Biochemist: The target is polyhydroxybutyrate depolymerase from Amycolatopsis: MRRLVVLIAAATTLAACASPSGSEPVRSVEPVQPAEHTATAAPAVSTGAGTVQRELTVDGMKRTYLAVRSAKWHKGLPLLIVMHGRGITAQLESRRTGFLPYAEGGLVNIVYPMGIARSWNAGYGCCGVAGKEGVHDMAFLTEVAADASRYFESDLRRTYLVGYSNGARLSFSEVCGHPGVFAGLATYGAVPLAPCAGGRPIPALLADGSDDAVVRNEHFSPSSTIALSQAVTRWQGQNGCTGPGAVRHIGALTLRSWTGCRSGADLSSAVYSGLTHFWPRGTHEAVPYTTYVGPEAAASTIMWSFLSRQHLS

The starting minibinder is: MDYKEAVKALGIPEEVLAFLVRLGFKDKKDFKKAALKMAKLLAKRDPELGEEIDWDDFDEMIDDYFDIYR

A model of the two together, with the target as the first chain:
């Protein structure tokens, strides 16, 4: 009796709730048109249960990504996309970045796209073979987001992008070029090669070590290197965040956060005093040449805390 | 320099190179020797990582890190 009333009420109540045009289709902004979706599941790549390699064809080129299903999967989980640096693989990035426990805990599905020759074309000749050959990596990343969202039945309002080094540079270009696809961005070990065209608010956490000479000394013609603080200032303007931000210290980490920005586009900067180009894993290793970083300041910890609160309207 | 101790804090070959750049090597031959030694120690500690290192690409990265970040 109540189930029959609910069916009728659902039909009458929300067509507005099912008003597919009104609130949600506009916000997803996904170009639903599946241009090149060739295969469902690829053979398993590694030993992890619930992990598969998926294959896509993008502009006639076969590409792959590692797909890590949440241990307690249900439809409507968020999607996290993690972009490796130069010279490493999707499999290695999955083991070193510290995001896997969030999939094991039932919070998110994760994908790790694989670059061409372990590199990404982030523009301006960066970096490696992919940069030199002009590989269409933004198109690939857009297709990964679409394919993975269909594969996992993800919440399209909660797609997150994380990048390290070369992968971070591509990630800046991707979110700038595709506003309304990603709910948030987090990066370590890079700054944008160019300003974000269009200037739309994009929630972001920008992280680096204070001693990262790799970022400071990078030279890519015609692009020029800027300081992380300048990149943060540009994103602050883009997101309409005002004031100095709220500061919190966690050991060597200075976390600065802005809320109440335009369109809810939160901003955070994370500077690790004394750290270099090293991904802050949050392991306590006693070595004379690195900054101590505990689990509470691990890149994965601060990035997940920031990203998991973000959603497209 | 005790590379075995320093390697304990490093997780990937790129971090080896970033570490060595900070030490301020003057001779490229010495930088390359240190980089290969430390990356091999890292690979011995983590055999799965070791199987995933592309040693030809790593050699190109050594040149880039020495030439770009000095």
């Amino acid at each position: 009796m109540r189930r029959l009333v609910v069916l009728i009420a659902a039909a009458t109540t929300l067509a507005a709730c099912a008003s597919p045009s009104g609130s949600e289709p506009v916000r997803s902004v996904e170009p639903v048109q599946p241009a090149e979706h060739t295969a469902t599941a690829a053979p398993a790549v590694s030993t992890g249960a619930g992990t598969v390699q998926r294959e896509l064809t993008v502009d006639g080129m076969k590409r792959t990504y590692l797909a890590v299903r949440s241990a307690k999967w249900h439809k409507g989980l968020p999607l996290l996309i993690v972009m490796h640096g130069r010279g490493i693989t999707a499999q290695l990035e999955s083991r070193r970045t510290g995001f896997l426990p969030y999939a094991e805990g039932g919070l998110v599905n994760i994908v790790y796209p694989m670059g061409i020759a372990r590199s990404w074309n982030a523009g301006y000749g960066c970096c490696g073979v992919a940069g030199k050959e002009g590989v269409h990596d933004m198109a690939f990343l857009t297709e990964v987001a679409a394919d993975a969202s269909r594969y996992f039945e993800s919440d399209l309002r909660r797609t997150y992008l994380v990048g390290y080094s070369n992968g971070a540079r591509l990630s800046f270009s991707e979110v700038c070029g595709h506003p309304g696809v990603f709910a948030g961005l987090a990066t370590y070990g890079a700054v944008p090669l160019a300003p974000c065209a269009g200037g739309r608010p994009i929630p972001a956490l920008l992280a680096d070590g204070s001693d990262d000479a790799v970022v400071r000394n990078e030279h890519f013609s015609p692009s020029s290197t800027i300081a992380l603080s300048q990149a943060v200032t540009r994103w602050q303007g883009q997101n309409g965040c005002t004031g100095p931000g709220a500061v919190r210290h966690i050991g060597a980490l200075t976390l600065r956060s802005w809320t109440g920005c335009r369109s809810g586009a939160d901003l955070s900067s994370a500077v690790y005093s004394g750290l270099t180009h090293f991904w802050p894993r949050g392991t306590h290793e006693a070595v004379p040449y690195t900054t101590y970083v505990g689990p509470e300041a691990a890149a994965s910890t601060i990035m997940w805390s920031f990203l998991s609160r973000q959603h497209l309207s | 320099m005790d590379y075995k101790e320093a390697v304990k804090a490093l997780g990937i070959p790129e971090e080896v190179l970033a570490f060595l750049v900070r030490l301020g090597f003057k001779d490229k031959k010495d930088f390359k020797k240190a980089a290969l030694k430390m990356a091999k120690l890292l690979a011995k500690r983590d055999p799965e990582l070791g199987e995933e290192i592309d040693w030809d690409d790593f050699d190109e990265m050594i040149d880039d890190y020495f030439d770009i970040y000095r």

All structures and outcomes here are computed predictions, and none is confirmed by experiment.

What does p.Asp57Ser do in the binder's fifth helix?

Structural biologist: It ranks worse than the starting design, our template. Serine lacks the charge behind Asp57's salt bridge to target Arg86, but the variant has no reliable pose, so the cause is uncertain.

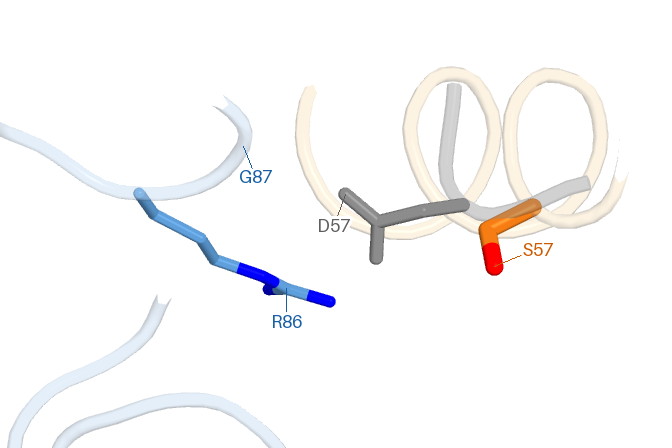
The mutation p.Asp57Ser, with the old side chain gray, the new one orange, and target Arg86 and Gly87 blue. Dashes in these pictures mark polar contacts in a single prediction; only those that persist from model to model count as bonds in the text.

Biochemist: And p.Ile12Thr, in the loop after the first helix?

Structural biologist: The ranking is essentially unchanged. Ile12 rests against target Ile88, Leu92 and Arg96, and the smaller threonine loses Leu92. New contacts may compensate: binder Glu52 packs against target Thr89, and binder Glu60 pairs with target Arg86. The template keeps isoleucine.

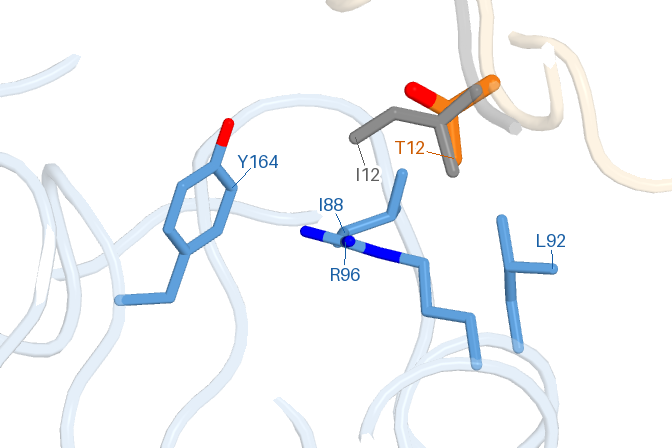
The mutation p.Ile12Thr beside target Ile88, Leu92 and Arg96.

Biochemist: What about p.Tyr69Ser, near the C terminus?

Structural biologist: That is a predicted loss. Tyr69 lies against target Val214 and Glu218, a surface serine is probably too small to cover, although the variant's placement is uncertain.

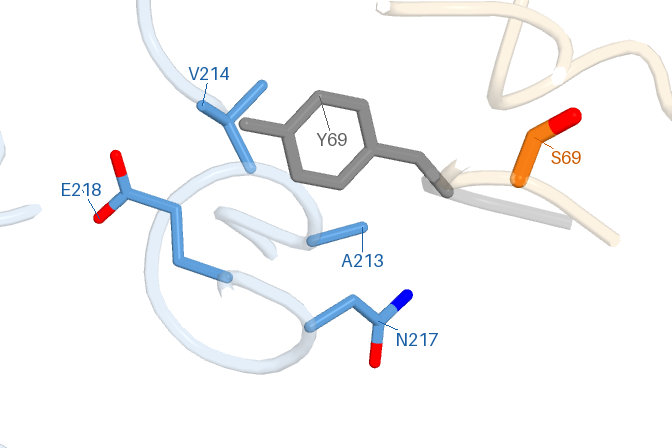
The mutation p.Tyr69Ser with target Val214, Asn217 and Glu218.

Biochemist: How does p.Tyr65Leu fare in the fifth helix?

Structural biologist: The modelled interaction gets weaker. Tyr65 contacts target Val214. Leucine is hydrophobic too, so the ring's shape or reach may matter, but there is no dependable pose to check.

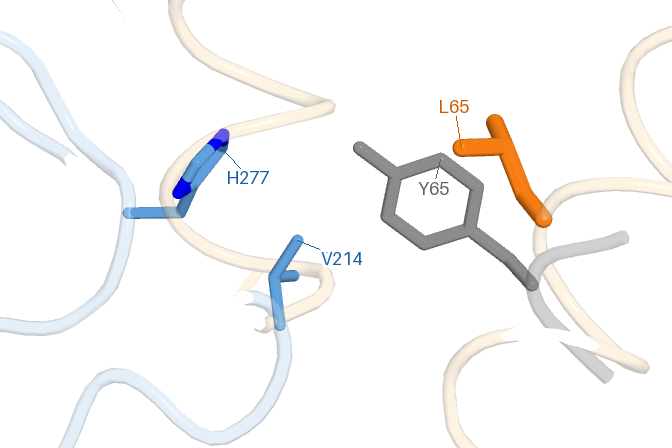
The mutation p.Tyr65Leu near target Val214 and His277.

Biochemist: And the loop mutation p.Leu10Tyr?

Structural biologist: It is predicted to bind worse. Leu10 sits against target Phe278. The new contacts are unresolved, but a rigid, bulkier ring may fit this spot poorly.

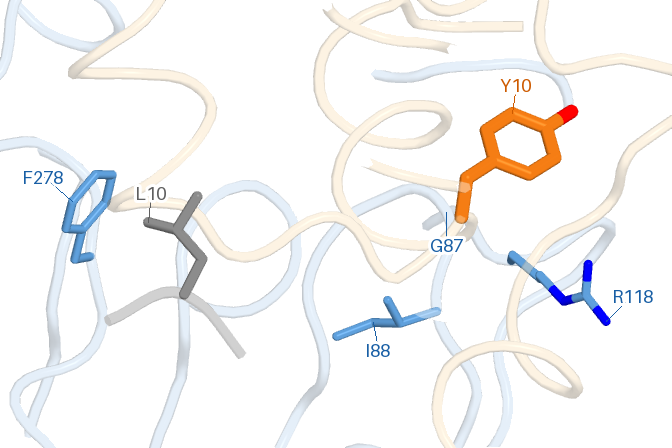
The mutation p.Leu10Tyr with target Ile88, Arg118 and Phe278.

Biochemist: What happens with p.Glu14His in the second helix?

Structural biologist: It ranks about level, and the template stays. Glu14 packs against target Tyr164 and His277 and hydrogen-bonds to Ser165 and His277. Histidine can also form hydrogen bonds, but this variant cannot be placed reliably, so the contacts don't explain the tie.

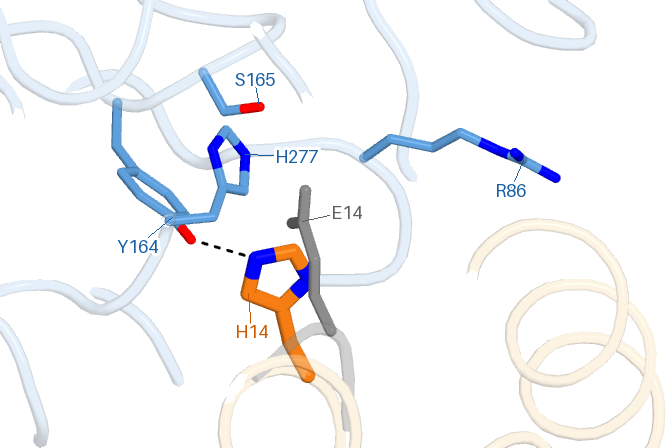
The mutation p.Glu14His among target Tyr164, Ser165 and His277.

Biochemist: Suppose p.Met1Trp, p.Leu23Phe and p.Ile68His come together?

Structural biologist: The combination ranks worse. In the template, terminal Met1 has no consistent partner, Leu23 in the second helix grazes target Tyr289, and Ile68 in the fifth brushes target Asn217 and Glu218. The variant's pose is unclear, and no single mutation can be blamed.

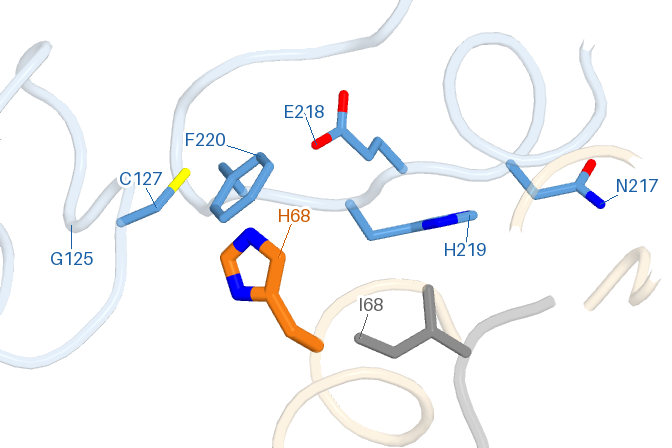
The mutation p.Ile68His near target Asn217, Glu218 and Phe220.

Biochemist: What about p.Leu10Glu and p.Glu14Gly with p.Leu23Phe?

Structural biologist: They give a predicted loss, with no trustworthy pose. A charge replaces the leucine beside target Phe278, and glycine removes the side chain bonding to target Ser165 and His277. Either could hurt, as could the larger residue near target Tyr289.

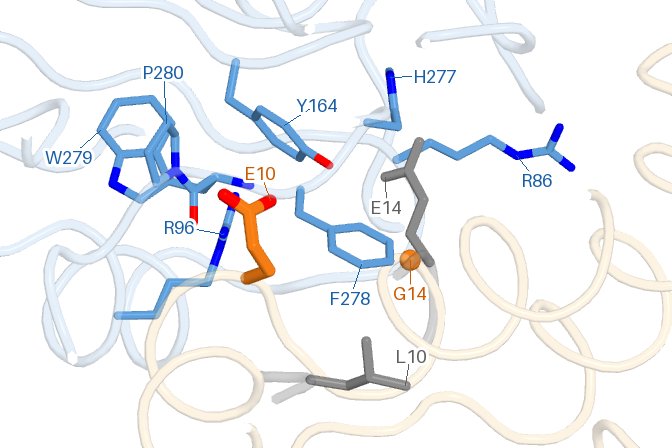
The mutations p.Leu10Glu and p.Glu14Gly with target Tyr164, His277 and Phe278.

Biochemist: And p.Leu10Trp, p.Ile12Tyr and p.Tyr69Asn, all in loops?

Structural biologist: Together they weaken the modelled interaction. Large rings may crowd the patches around target Phe278 and Ile88, while asparagine offers target Val214 less surface than tyrosine. Without a settled pose, these remain guesses.

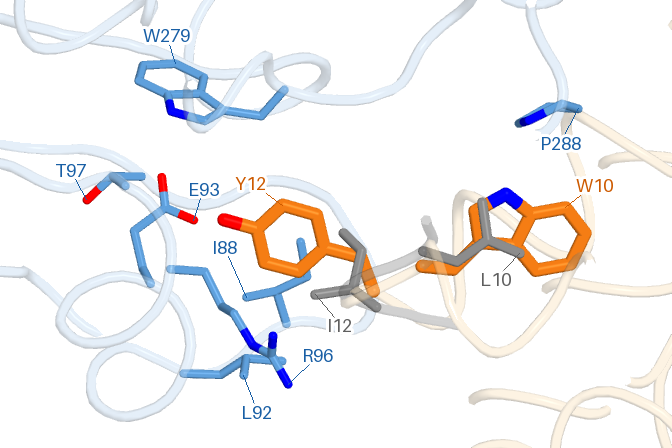
The mutations p.Ile12Tyr and p.Leu10Trp with target Ile88, Leu92, Arg96 and Trp279.

Biochemist: How do p.Ala9Gly, p.Leu10Met and p.Arg22Gly fare?

Structural biologist: This variant ranks far better and becomes the template. In the first helix, Ala9's packing against target Val287 gives way to glancing contacts, while Met10 keeps leucine's partner, target Phe278. In the second helix, Gly22 gives up arginine's salt bridge to target Asp211 and its packing against Thr276, only skimming Ala213.

Elsewhere, binder Val21 now meets target Ala213, and binder Tyr69 hydrogen-bonds to target Arg169. Flexible methionine or the removal of bulk may let the binder settle differently, but the credit belongs to the whole set.

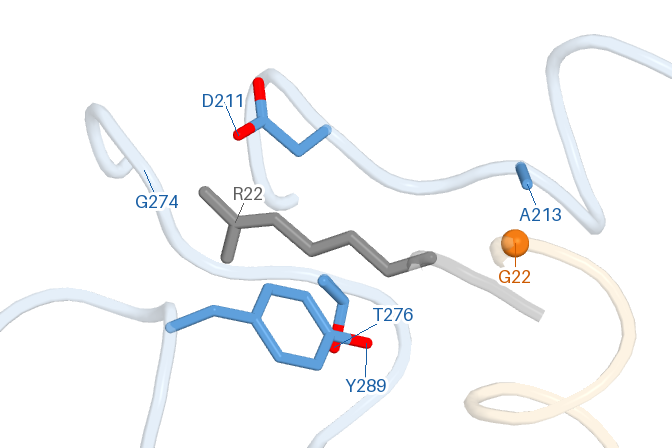
The mutation p.Arg22Gly beside target Asp211, Ala213 and Thr276.

Biochemist: What does p.Ile53Tyr do, in the loop after the fourth helix?

Structural biologist: It brings a large predicted loss. Ile53 only grazes target Arg118, which hardly explains that. Isoleucine may support the binder's own fold in a way tyrosine cannot, though the variant's pose is undetermined.

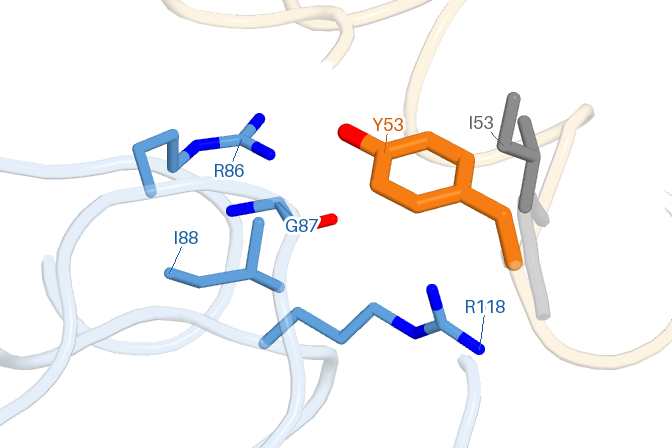
The mutation p.Ile53Tyr near target Arg86, Ile88 and Arg118.

Biochemist: And p.Glu52Asp, within the fourth helix?

Structural biologist: The modelled interaction gets stronger, and the mutation joins the template. Asp52 keeps the hydrogen bond to target Thr89 and the backbone hydrogen bond with target Arg118, but loses the salt bridge to target Arg95. The shorter side chain may sit more comfortably against that threonine.

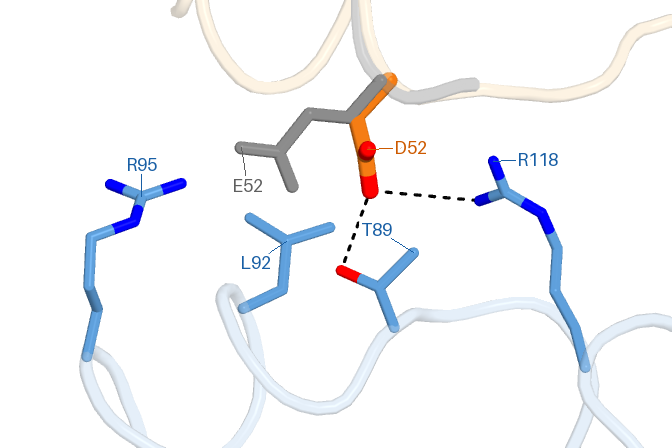
The mutation p.Glu52Asp with target Thr89, Arg95 and Arg118.

Biochemist: What about p.Pro13Asp, where the second helix begins?

Structural biologist: It is predicted to bind far worse and cannot be positioned with confidence. Pro13 makes only marginal contact with target Ile88, so its value may lie in rigidly orienting binder Ile12 and Glu14. Another acid beside binder Glu14 and Glu15 could also be unfavorable.

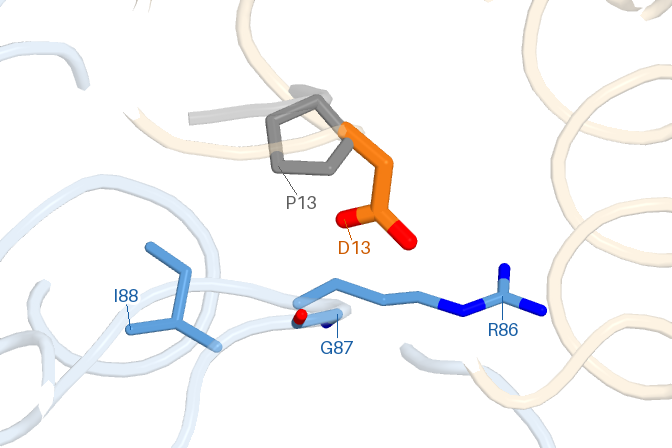
The mutation p.Pro13Asp beside target Arg86, Gly87 and Ile88.

Biochemist: How does p.Asp57Val fare in the fifth helix?

Structural biologist: It is a predicted gain and is carried forward. The salt bridge to target Arg86 gives way to light contact with target Gly87, Ala117 and Arg118. Serine also removes the charge yet ranks worse, so valine's nonpolar surface may be what helps. The templates differ, however, and such faint contacts explain little.

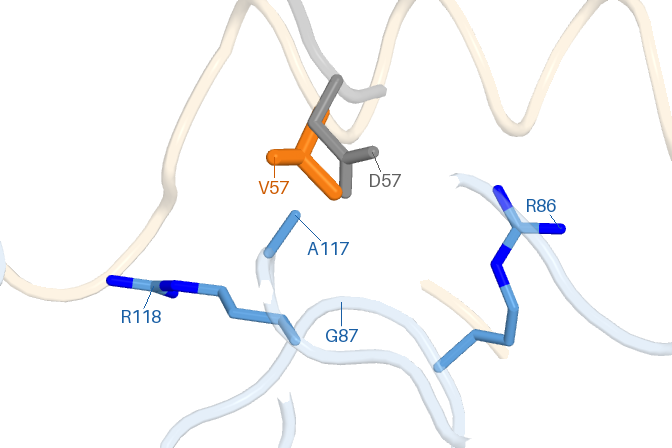
The mutation p.Asp57Val with target Arg86, Gly87, Ala117 and Arg118.

Biochemist: Which variant ranks best overall?

Structural biologist: The one combining p.Ala9Gly, p.Leu10Met, p.Arg22Gly, p.Glu52Asp and p.Asp57Val. It ranks far better than the start and has a confidently predicted interface.

Its sequence is: MDYKEAVKGMGIPEEVLAFLVGLGFKDKKDFKKAALKMAKLLAKRDPELGEDIDWDVFDEMIDDYFDIYR

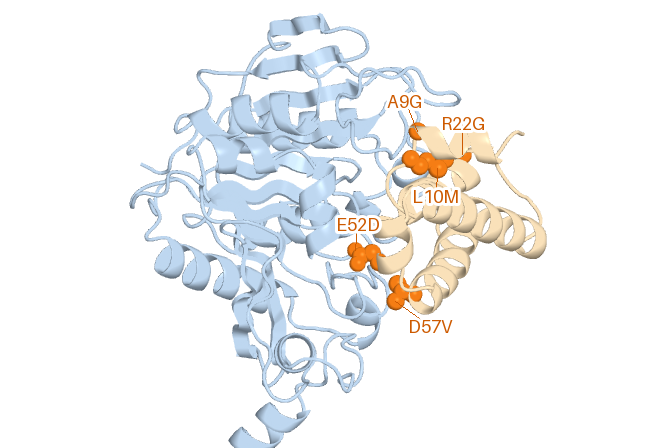
The final complex, with the target pale blue, the binder pale orange, and side chains that differ from the start as orange spheres.

Biochemist: So what does this target want from a binder?

Structural biologist: The predictions favor nonpolar, nonaromatic side chains at binder positions 10 and 12, with methionine against target Phe278 and isoleucine against target Ile88 and Leu92, though threonine is tolerated at 12. They also favor tyrosines at 65 and 69 over target Val214.

In the best model, binder Glu15, Glu48 and Asp64 pair with target Arg96, Arg95 and Arg86 respectively, although no variant tests these acids. Binder Glu14 hydrogen-bonds to target Ser165 and His277, but histidine ranks similarly. Not every salt bridge needs keeping: the predictions prefer a short acid at 52, valine at 57, and glycines at 9 and 22 as a set with Met10.

They disfavor tyrosine at 10 or 53, serine at 57, aspartate in place of Pro13, and trading binder Tyr65 for leucine or Tyr69 for serine.